# Side-chain changes in a minibinder against ClpS

The target is the bacterial ATP-dependent Clp protease adapter protein ClpS.

Target sequence: MSWKAPDGDTELLSREREQVEEPPEYKVLLHNDDYTTMDFVVEILRDVFHKSTEEATRIMLNVHHQGVGVCGIYTAEIAETKVATVHDRARKAGFPLMASMEQV

Starting binder sequence: SNMTAEEWAEFDRFLAIWAKRYEALAERLKADPTEENRRAFEEMLARFDREYEERWGDKVRNR

Co-folded model of the target and the binder:
Amino acid sequence: MSWKAPDGDTELLSREREQVEEPPEYKVLLHNDDYTTMDFVVEILRDVFHKSTEEATRIMLNVHHQGVGVCGIYTAEIAETKVATVHDRARKAGFPLMASMEQV
Amino acid sequence: SNMTAEEWAEFDRFLAIWAKRYEALAERLKADPTEENRRAFEEMLARFDREYEERWGDKVRNR
Repeated sequence: MSWKAPDGDTELLSREREQVEEPPEYKVLLHNDDYTTMDFVVEILRDVFHKSTEEATRIMLNVHHQGVGVCGIYTAEIAETKVATVHDRARKAGFPLMASMEQV
Repeated sequence: SNMTAEEWAEFDRFLAIWAKRYEALAERLKADPTEENRRAFEEMLARFDREYEERWGDKVRNR
């Protein structure tokens, strides 16, 4: 059962649509290194980026071969949090794993 | 990258196949770390790297 929307003022609806912009998107990147284990990378992709095991493994293998790869696309604030969380968890685990972000 | 939508879909399937192989062999090696299982895992990675470079290296790498 859905509520019927009241007959809205066209001007109000237009203003809401104009104010609802797509936020700038940022891709979060992981960078390969010679010291971080593949298992840890998969764990990061599952826990921080909420990937399934299968998708995390695909991303990990791509970064392993290409040197860099995309983990996801987020708004600026979320991307910043993801990068910081990766660095914090990696350093606590003793790994130099690096993440970065760039605008799409 | 100058890959078409069809090529991107094929690349995703390529990675999916190898992800399953990685998971199977990594799990086996973790559960039973014999020399045989270590060799199988290393051979799988070497085949992945070779096939990736042969089929996708130039297409994905934008230098």

Every complex described here is a computed model, and every binding outcome is a prediction drawn from such models.

## Lysine in place of Ala19

Lysine in place of Ala19, in the binder's first helix, is predicted to impair binding relative to the starting design. Alanine rests against Thr57 and Arg58 of the target, whereas the lysine design has no reliable placement on ClpS. A long, positive side chain probably fits poorly where a methyl group sat, especially beside an arginine. The starting design remains the parent, the best design so far and the basis for the next change.

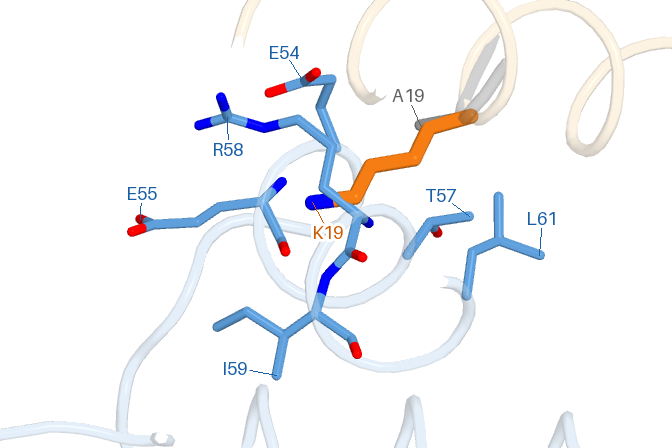
Lysine (orange) in place of binder Ala19 (gray), with target residues in blue, including Thr57 and Arg58. Here and below, any dashes link polar atoms that lie close in one sampled model; some don't hold up in repeat predictions, and the text doesn't count them.

## Asparagine in place of Phe48

In the binder's second helix, asparagine in place of Phe48 is predicted to impair binding. The parent's phenyl ring lies against target Leu61, and without it the model finds no convincing bound arrangement. Asparagine is smaller and polar, so it is probably a poor partner for the leucine's hydrocarbon surface. Phe48 stays.

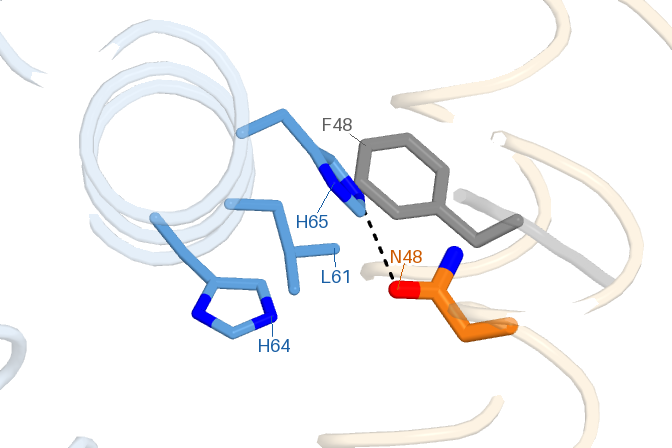
Asparagine in place of binder Phe48, with target Leu61, His64 and His65.

## Leucine in place of Phe11

Leucine in place of Phe11, in the binder's first helix, is predicted to leave binding about the same. Both side chains only graze target Asn62. Neither can form a hydrogen bond to its amide, which may explain why exchanging them matters so little. The parent keeps phenylalanine.

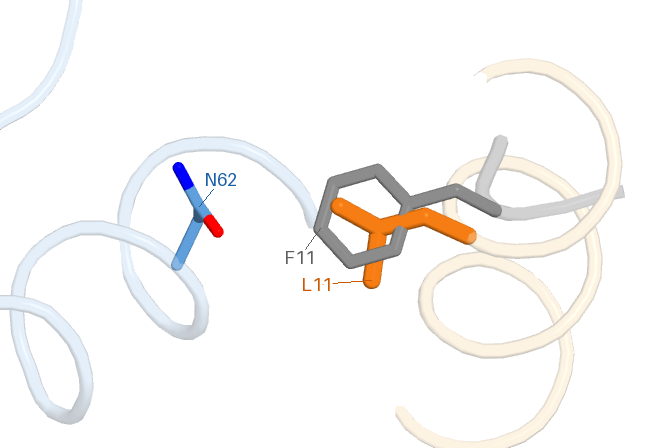
Leucine in place of binder Phe11, with target Asn62.

## Asparagine in place of Leu45

Putting asparagine in place of Leu45, in the binder's second helix, is predicted to impair binding. Leucine meets the flexible, nonpolar side chain of target Met38, while the asparagine design cannot be positioned with confidence. The likely cost is the loss of a hydrophobic pairing that an amide cannot reproduce. The change is dropped.

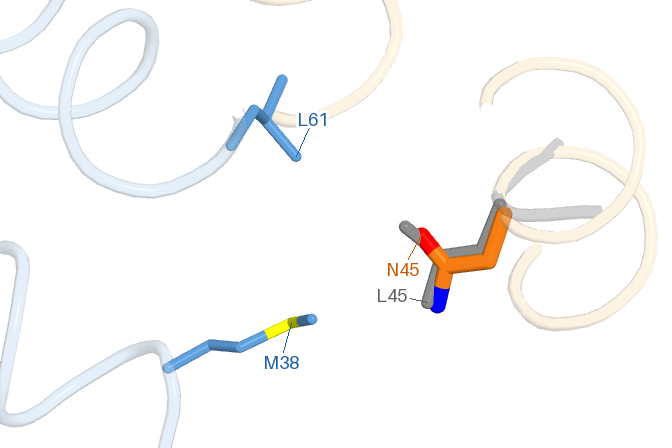
Asparagine in place of binder Leu45, with target Met38 and Leu61.

## Tryptophan in place of Phe48

Tryptophan in place of the binder's Phe48 is predicted to impair binding. The parent's contact with target Leu61 gives way to an uncertain complex. Tryptophan is still aromatic, so the result suggests that size and shape matter here as well as nonpolar character: the fused rings may need more room than the site offers. The parent is unchanged.

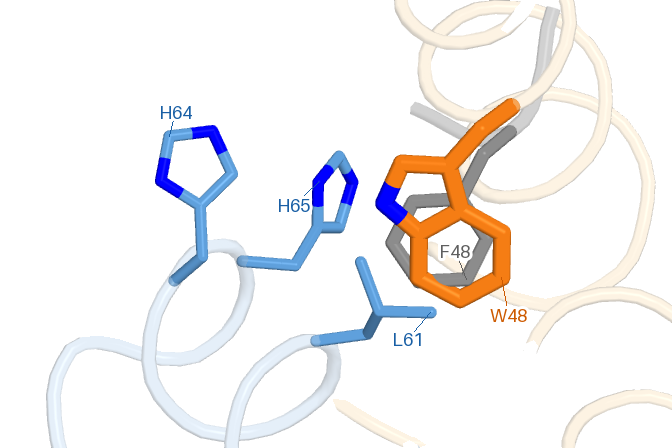
Tryptophan in place of binder Phe48, with target Leu61, His64 and His65.

## Asparagine in place of Asp49

Asparagine in place of Asp49, in the binder's second helix, is predicted to impair binding. Aspartate forms hydrogen bonds to target His64 and His65, but no dependable pose emerges with asparagine. The change preserves size while removing the negative charge and turning an acceptor oxygen into a donor group, so the histidines appear to favor a carboxylate. Asp49 is retained.

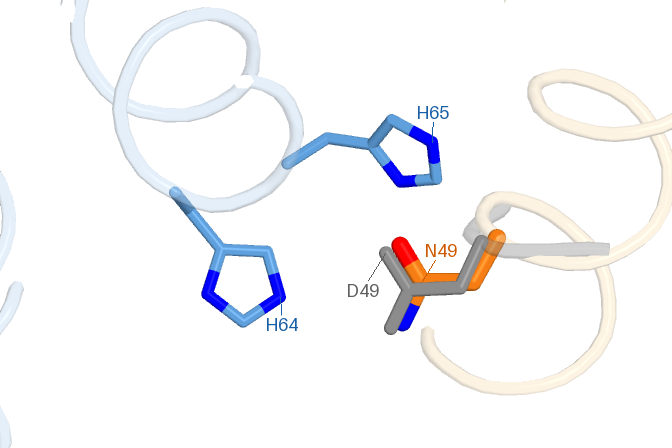
Asparagine in place of binder Asp49, with target His64 and His65.

## Valine in place of Tyr22

On the binder's first helix, valine in place of Tyr22 is predicted to impair binding. Tyrosine spreads across a largely nonpolar patch formed by target Met38, Thr57, Met60 and Leu61. The valine design has no well-defined docking, plausibly because a short, branched side chain cannot cover that surface. The parent keeps its tyrosine.

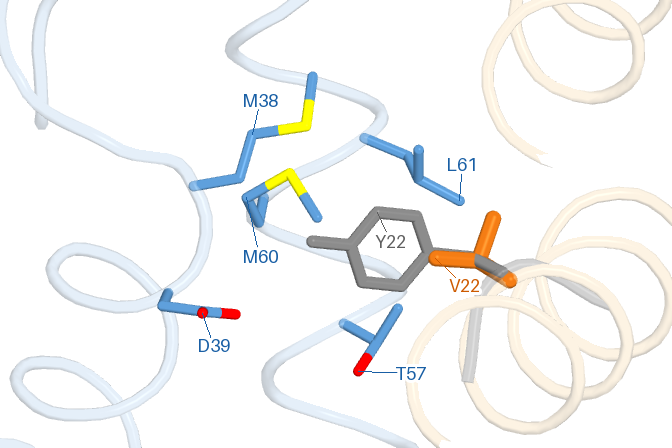
Valine in place of binder Tyr22, with target Met38, Asp39, Thr57, Met60 and Leu61.

## Isoleucine in place of Glu23

Isoleucine in place of Glu23, in the binder's first helix, is predicted to improve binding. Glutamate touches target Thr57 and forms a hydrogen bond to it. Isoleucine gives up that bond but lies against both Thr53 and Thr57 of the target.

Threonine carries a methyl group as well as a hydroxyl, so it can partner a nonpolar side chain. The broader packing probably outweighs a hydrogen bond for which water competes. This design becomes the parent.

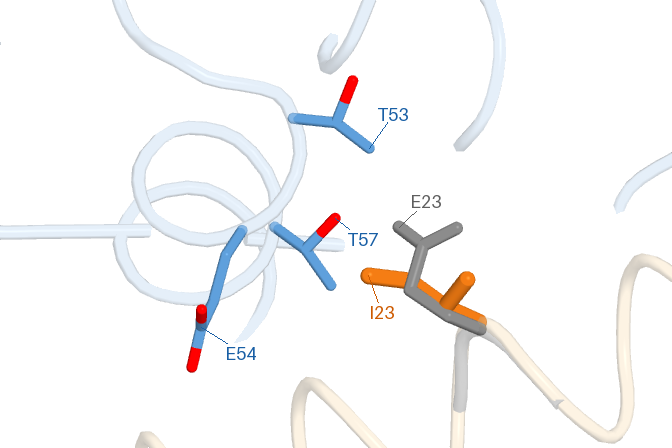
Isoleucine in place of binder Glu23, with target Thr53, Glu54 and Thr57.

## Tryptophan in place of Val60

Near the end of the binder's second helix, tryptophan in place of Val60 is predicted to impair binding severely. Valine sits against target Gln66, whereas the tryptophan design settles into no trustworthy pose. The large indole may crowd either the target or the neighboring part of the binder. Val60 stays.

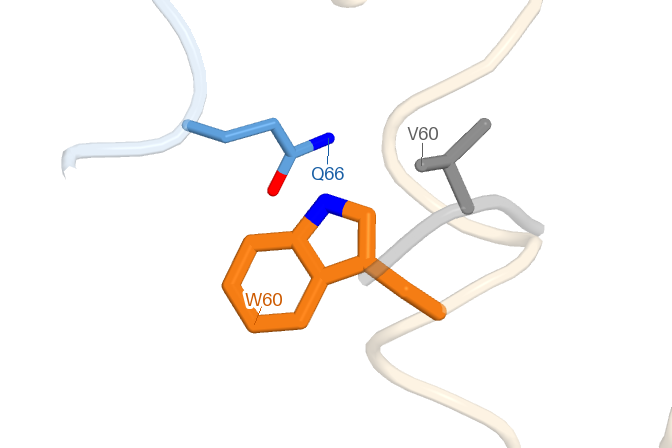
Tryptophan in place of binder Val60, with target Gln66.

## Serine in place of Ala26

Serine in place of Ala26, in the binder's first helix, is predicted to improve binding. Alanine has no consistent contact with ClpS, and serine only brushes target Asp39. A hydroxyl may suit the surroundings of a carboxylate, but so faint a contact does not explain the gain. Ser26 joins Ile23 in the new parent.

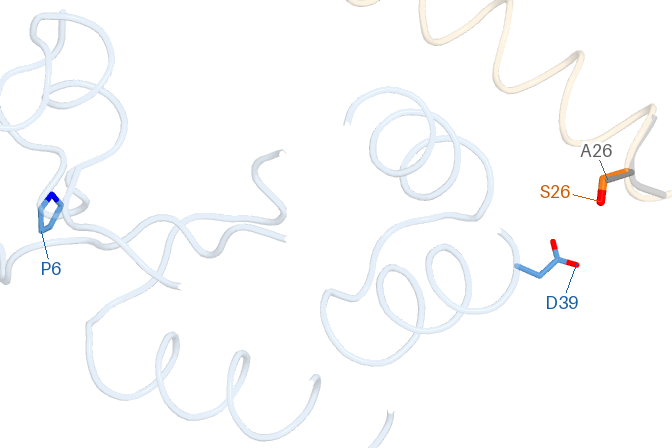
Serine in place of binder Ala26, with target Pro6 and Asp39.

## Isoleucine in place of Phe48

Isoleucine in place of the binder's Phe48 is predicted to impair binding greatly. In the current parent, the ring presses against target Leu61 and His64, while isoleucine only skims target Leu61 and His65. Elsewhere, binder Tyr22 loses its contact with target Leu61, and binder Tyr52 loses its hydrogen bonds to target Asn62 and Gln66.

Together with the asparagine and tryptophan designs, this suggests that the site favors a flat ring of phenylalanine's size, and that hydrophobicity alone is insufficient. The change is not kept.

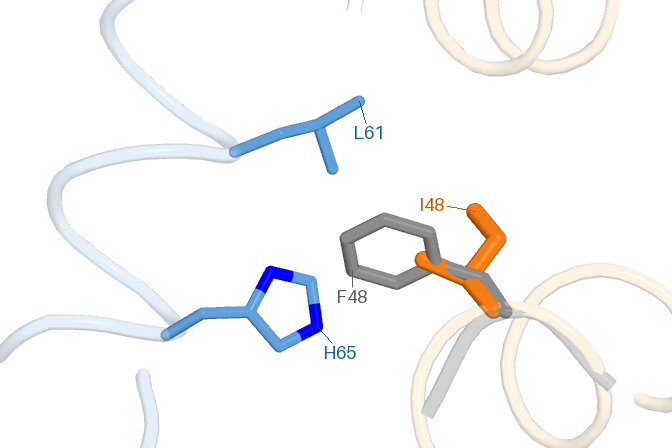
Isoleucine in place of binder Phe48, with target Leu61 and His65.

## Isoleucine in place of Leu15

In the binder's first helix, isoleucine in place of Leu15 is predicted to impair binding. Leucine reaches target Arg58 and Asn62, but its isomer reaches only Arg58. Binder Phe48 and Asp49 gain packing against target His65. Meanwhile, binder Tyr22 parts from target Leu61, and binder Tyr52 loses its hydrogen bond to target Asn62 and its packing against target Gln66.

Moving the branch closer to the backbone seems to leave target Asn62 less well covered and to shift the wider interface. The parent keeps Leu15.

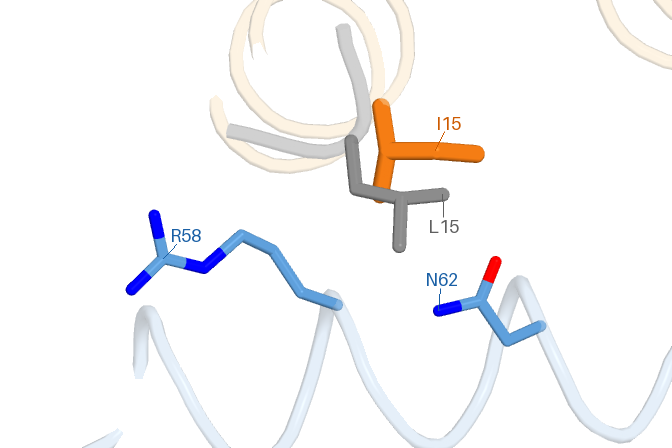
Isoleucine in place of binder Leu15, with target Arg58 and Asn62.

## Lysine in place of Tyr22

Lysine in place of the binder's Tyr22 is predicted to impair binding sharply. In this parent, tyrosine covers target Met38, Thr57, Met60 and Leu61 and also forms a hydrogen bond to target Asp39. With lysine, the binder's position is unresolved. Although lysine could in principle pair with the aspartate, it lacks a broad ring, as valine does, and that ring is probably what the patch needs. Tyr22 remains.

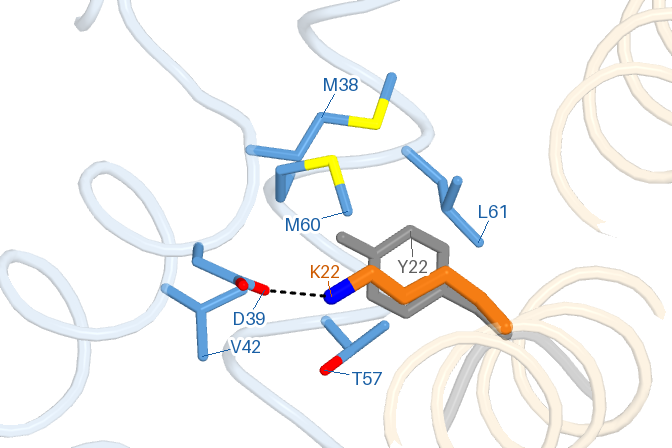
Lysine in place of binder Tyr22, with target residues including Met38, Asp39, Thr57, Met60 and Leu61.

## Arginine in place of Tyr52

Arginine in place of Tyr52, in the binder's second helix, is predicted to impair binding by a wide margin. Tyrosine forms hydrogen bonds to target Asn62 and Gln66 and leans on target His65 and Gln66. The arginine design yields no credible complex. Arginine can also donate hydrogen bonds, but its flexible, charged side chain presumably cannot stand in for a rigid, neutral ring. The parent is unchanged.

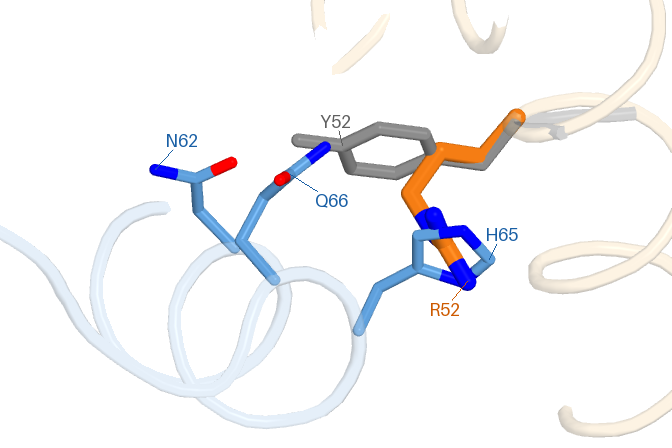
Arginine in place of binder Tyr52, with target Asn62, His65 and Gln66.

## Arginine in place of Leu45

Introducing arginine in place of the binder's Leu45 is predicted to impair binding severely. Leucine's contact with target Met38 is replaced by an arrangement too uncertain to interpret. Both a small amide and a long cation fare poorly here, which points to a need for a nonpolar partner beside the methionine. Leu45 is retained.

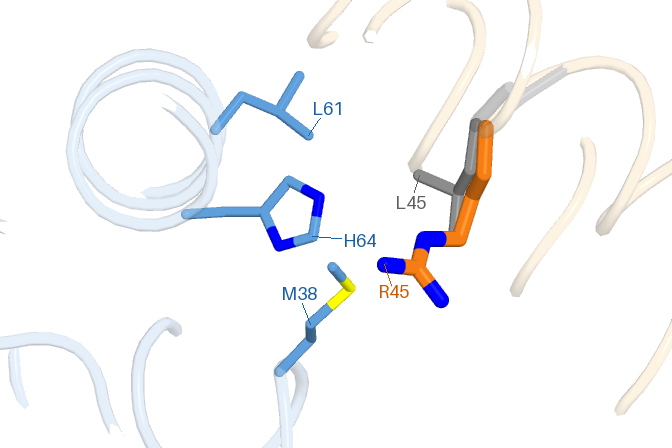
Arginine in place of binder Leu45, with target Met38, Leu61 and His64.

## Tyrosine in place of Phe11

Tyrosine in place of the binder's Phe11 is predicted to improve binding greatly. In this parent, phenylalanine rests against target Asn62. Tyrosine keeps that contact and adds a hydrogen bond to the same residue. The hydroxyl is the likely source of the gain, consistent with the earlier neutral result for leucine, which offers no such group.

Binder Phe48 and Asp49 also gain packing against target His65. Binder Tyr22 loses touch with target Leu61, and binder Tyr52 gives up its hydrogen bond to target Asn62 and its packing against target Gln66. The same shifts accompany isoleucine in place of Leu15, so they are unlikely to explain the improvement by themselves. Tyr11 is kept.

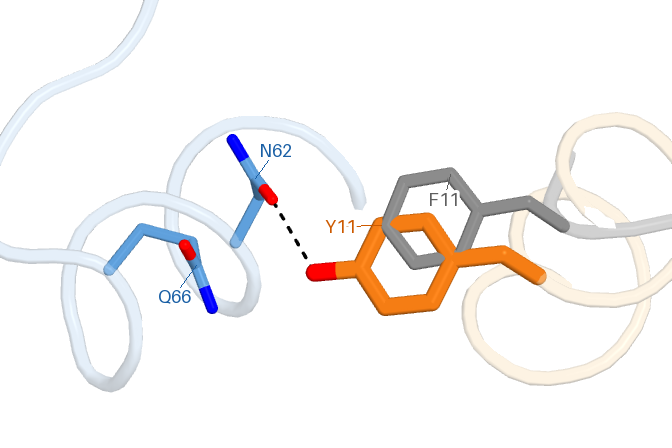
Tyrosine in place of binder Phe11, with target Asn62 and Gln66.

## The design with Tyr11, Ile23 and Ser26

The best design overall carries tyrosine in place of Phe11, isoleucine in place of Glu23 and serine in place of Ala26. Together, these changes are predicted to improve binding greatly over the starting design, and the interface is modeled with confidence.

Final binder sequence: SNMTAEEWAEYDRFLAIWAKRYIALSERLKADPTEENRRAFEEMLARFDREYEERWGDKVRNR

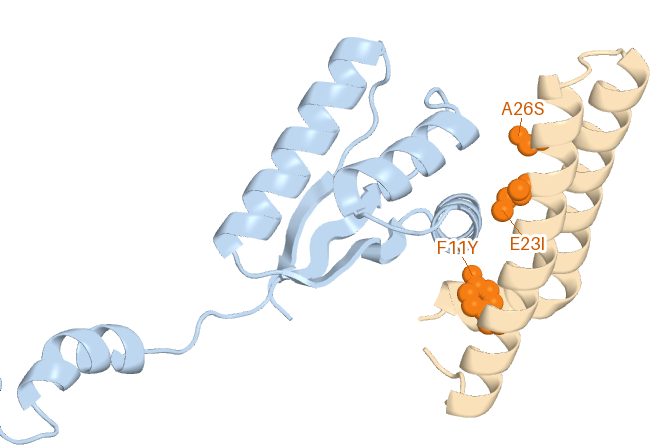
The whole final complex, with ClpS in pale blue, the binder in pale orange and the side chains that differ from the start as orange spheres.

## What ClpS wants from a binder

The predictions favor closely fitted nonpolar contacts around target Met38, Thr57, Met60 and Leu61. On the binder, these call for the broad ring of Tyr22, the aliphatic chain of Leu45 and the phenyl ring of Phe48, with Ile23 extending the packing to target Thr53. The binder also does best with small Ala19 beside target Thr57 and Arg58, Leu15 reaching target Arg58 and Asn62, and compact Val60 at target Gln66.

Around this packing, the models favor specific polar partners: binder Tyr11 for target Asn62, binder Asp49 for target His64 and His65, and binder Tyr52 for target Gln66. Serine is preferred to alanine at binder position 26, for reasons that remain unclear. In the final complex, target Asp39 takes a hydrogen bond from binder Tyr22 and forms a salt bridge with binder Lys30, while binder Lys20 lies against target Glu54, although no design tests either lysine.

The predictions argue against polar or charged replacements for the binder's Ala19, Leu45 and Phe48, added bulk at positions 48 and 60, and isoleucine at 15 and 48. They likewise disfavor removing the rings at 22 and 52 or the carboxylate at 49. The largest predicted gain comes from keeping an existing packing contact and adding a hydrogen bond to it.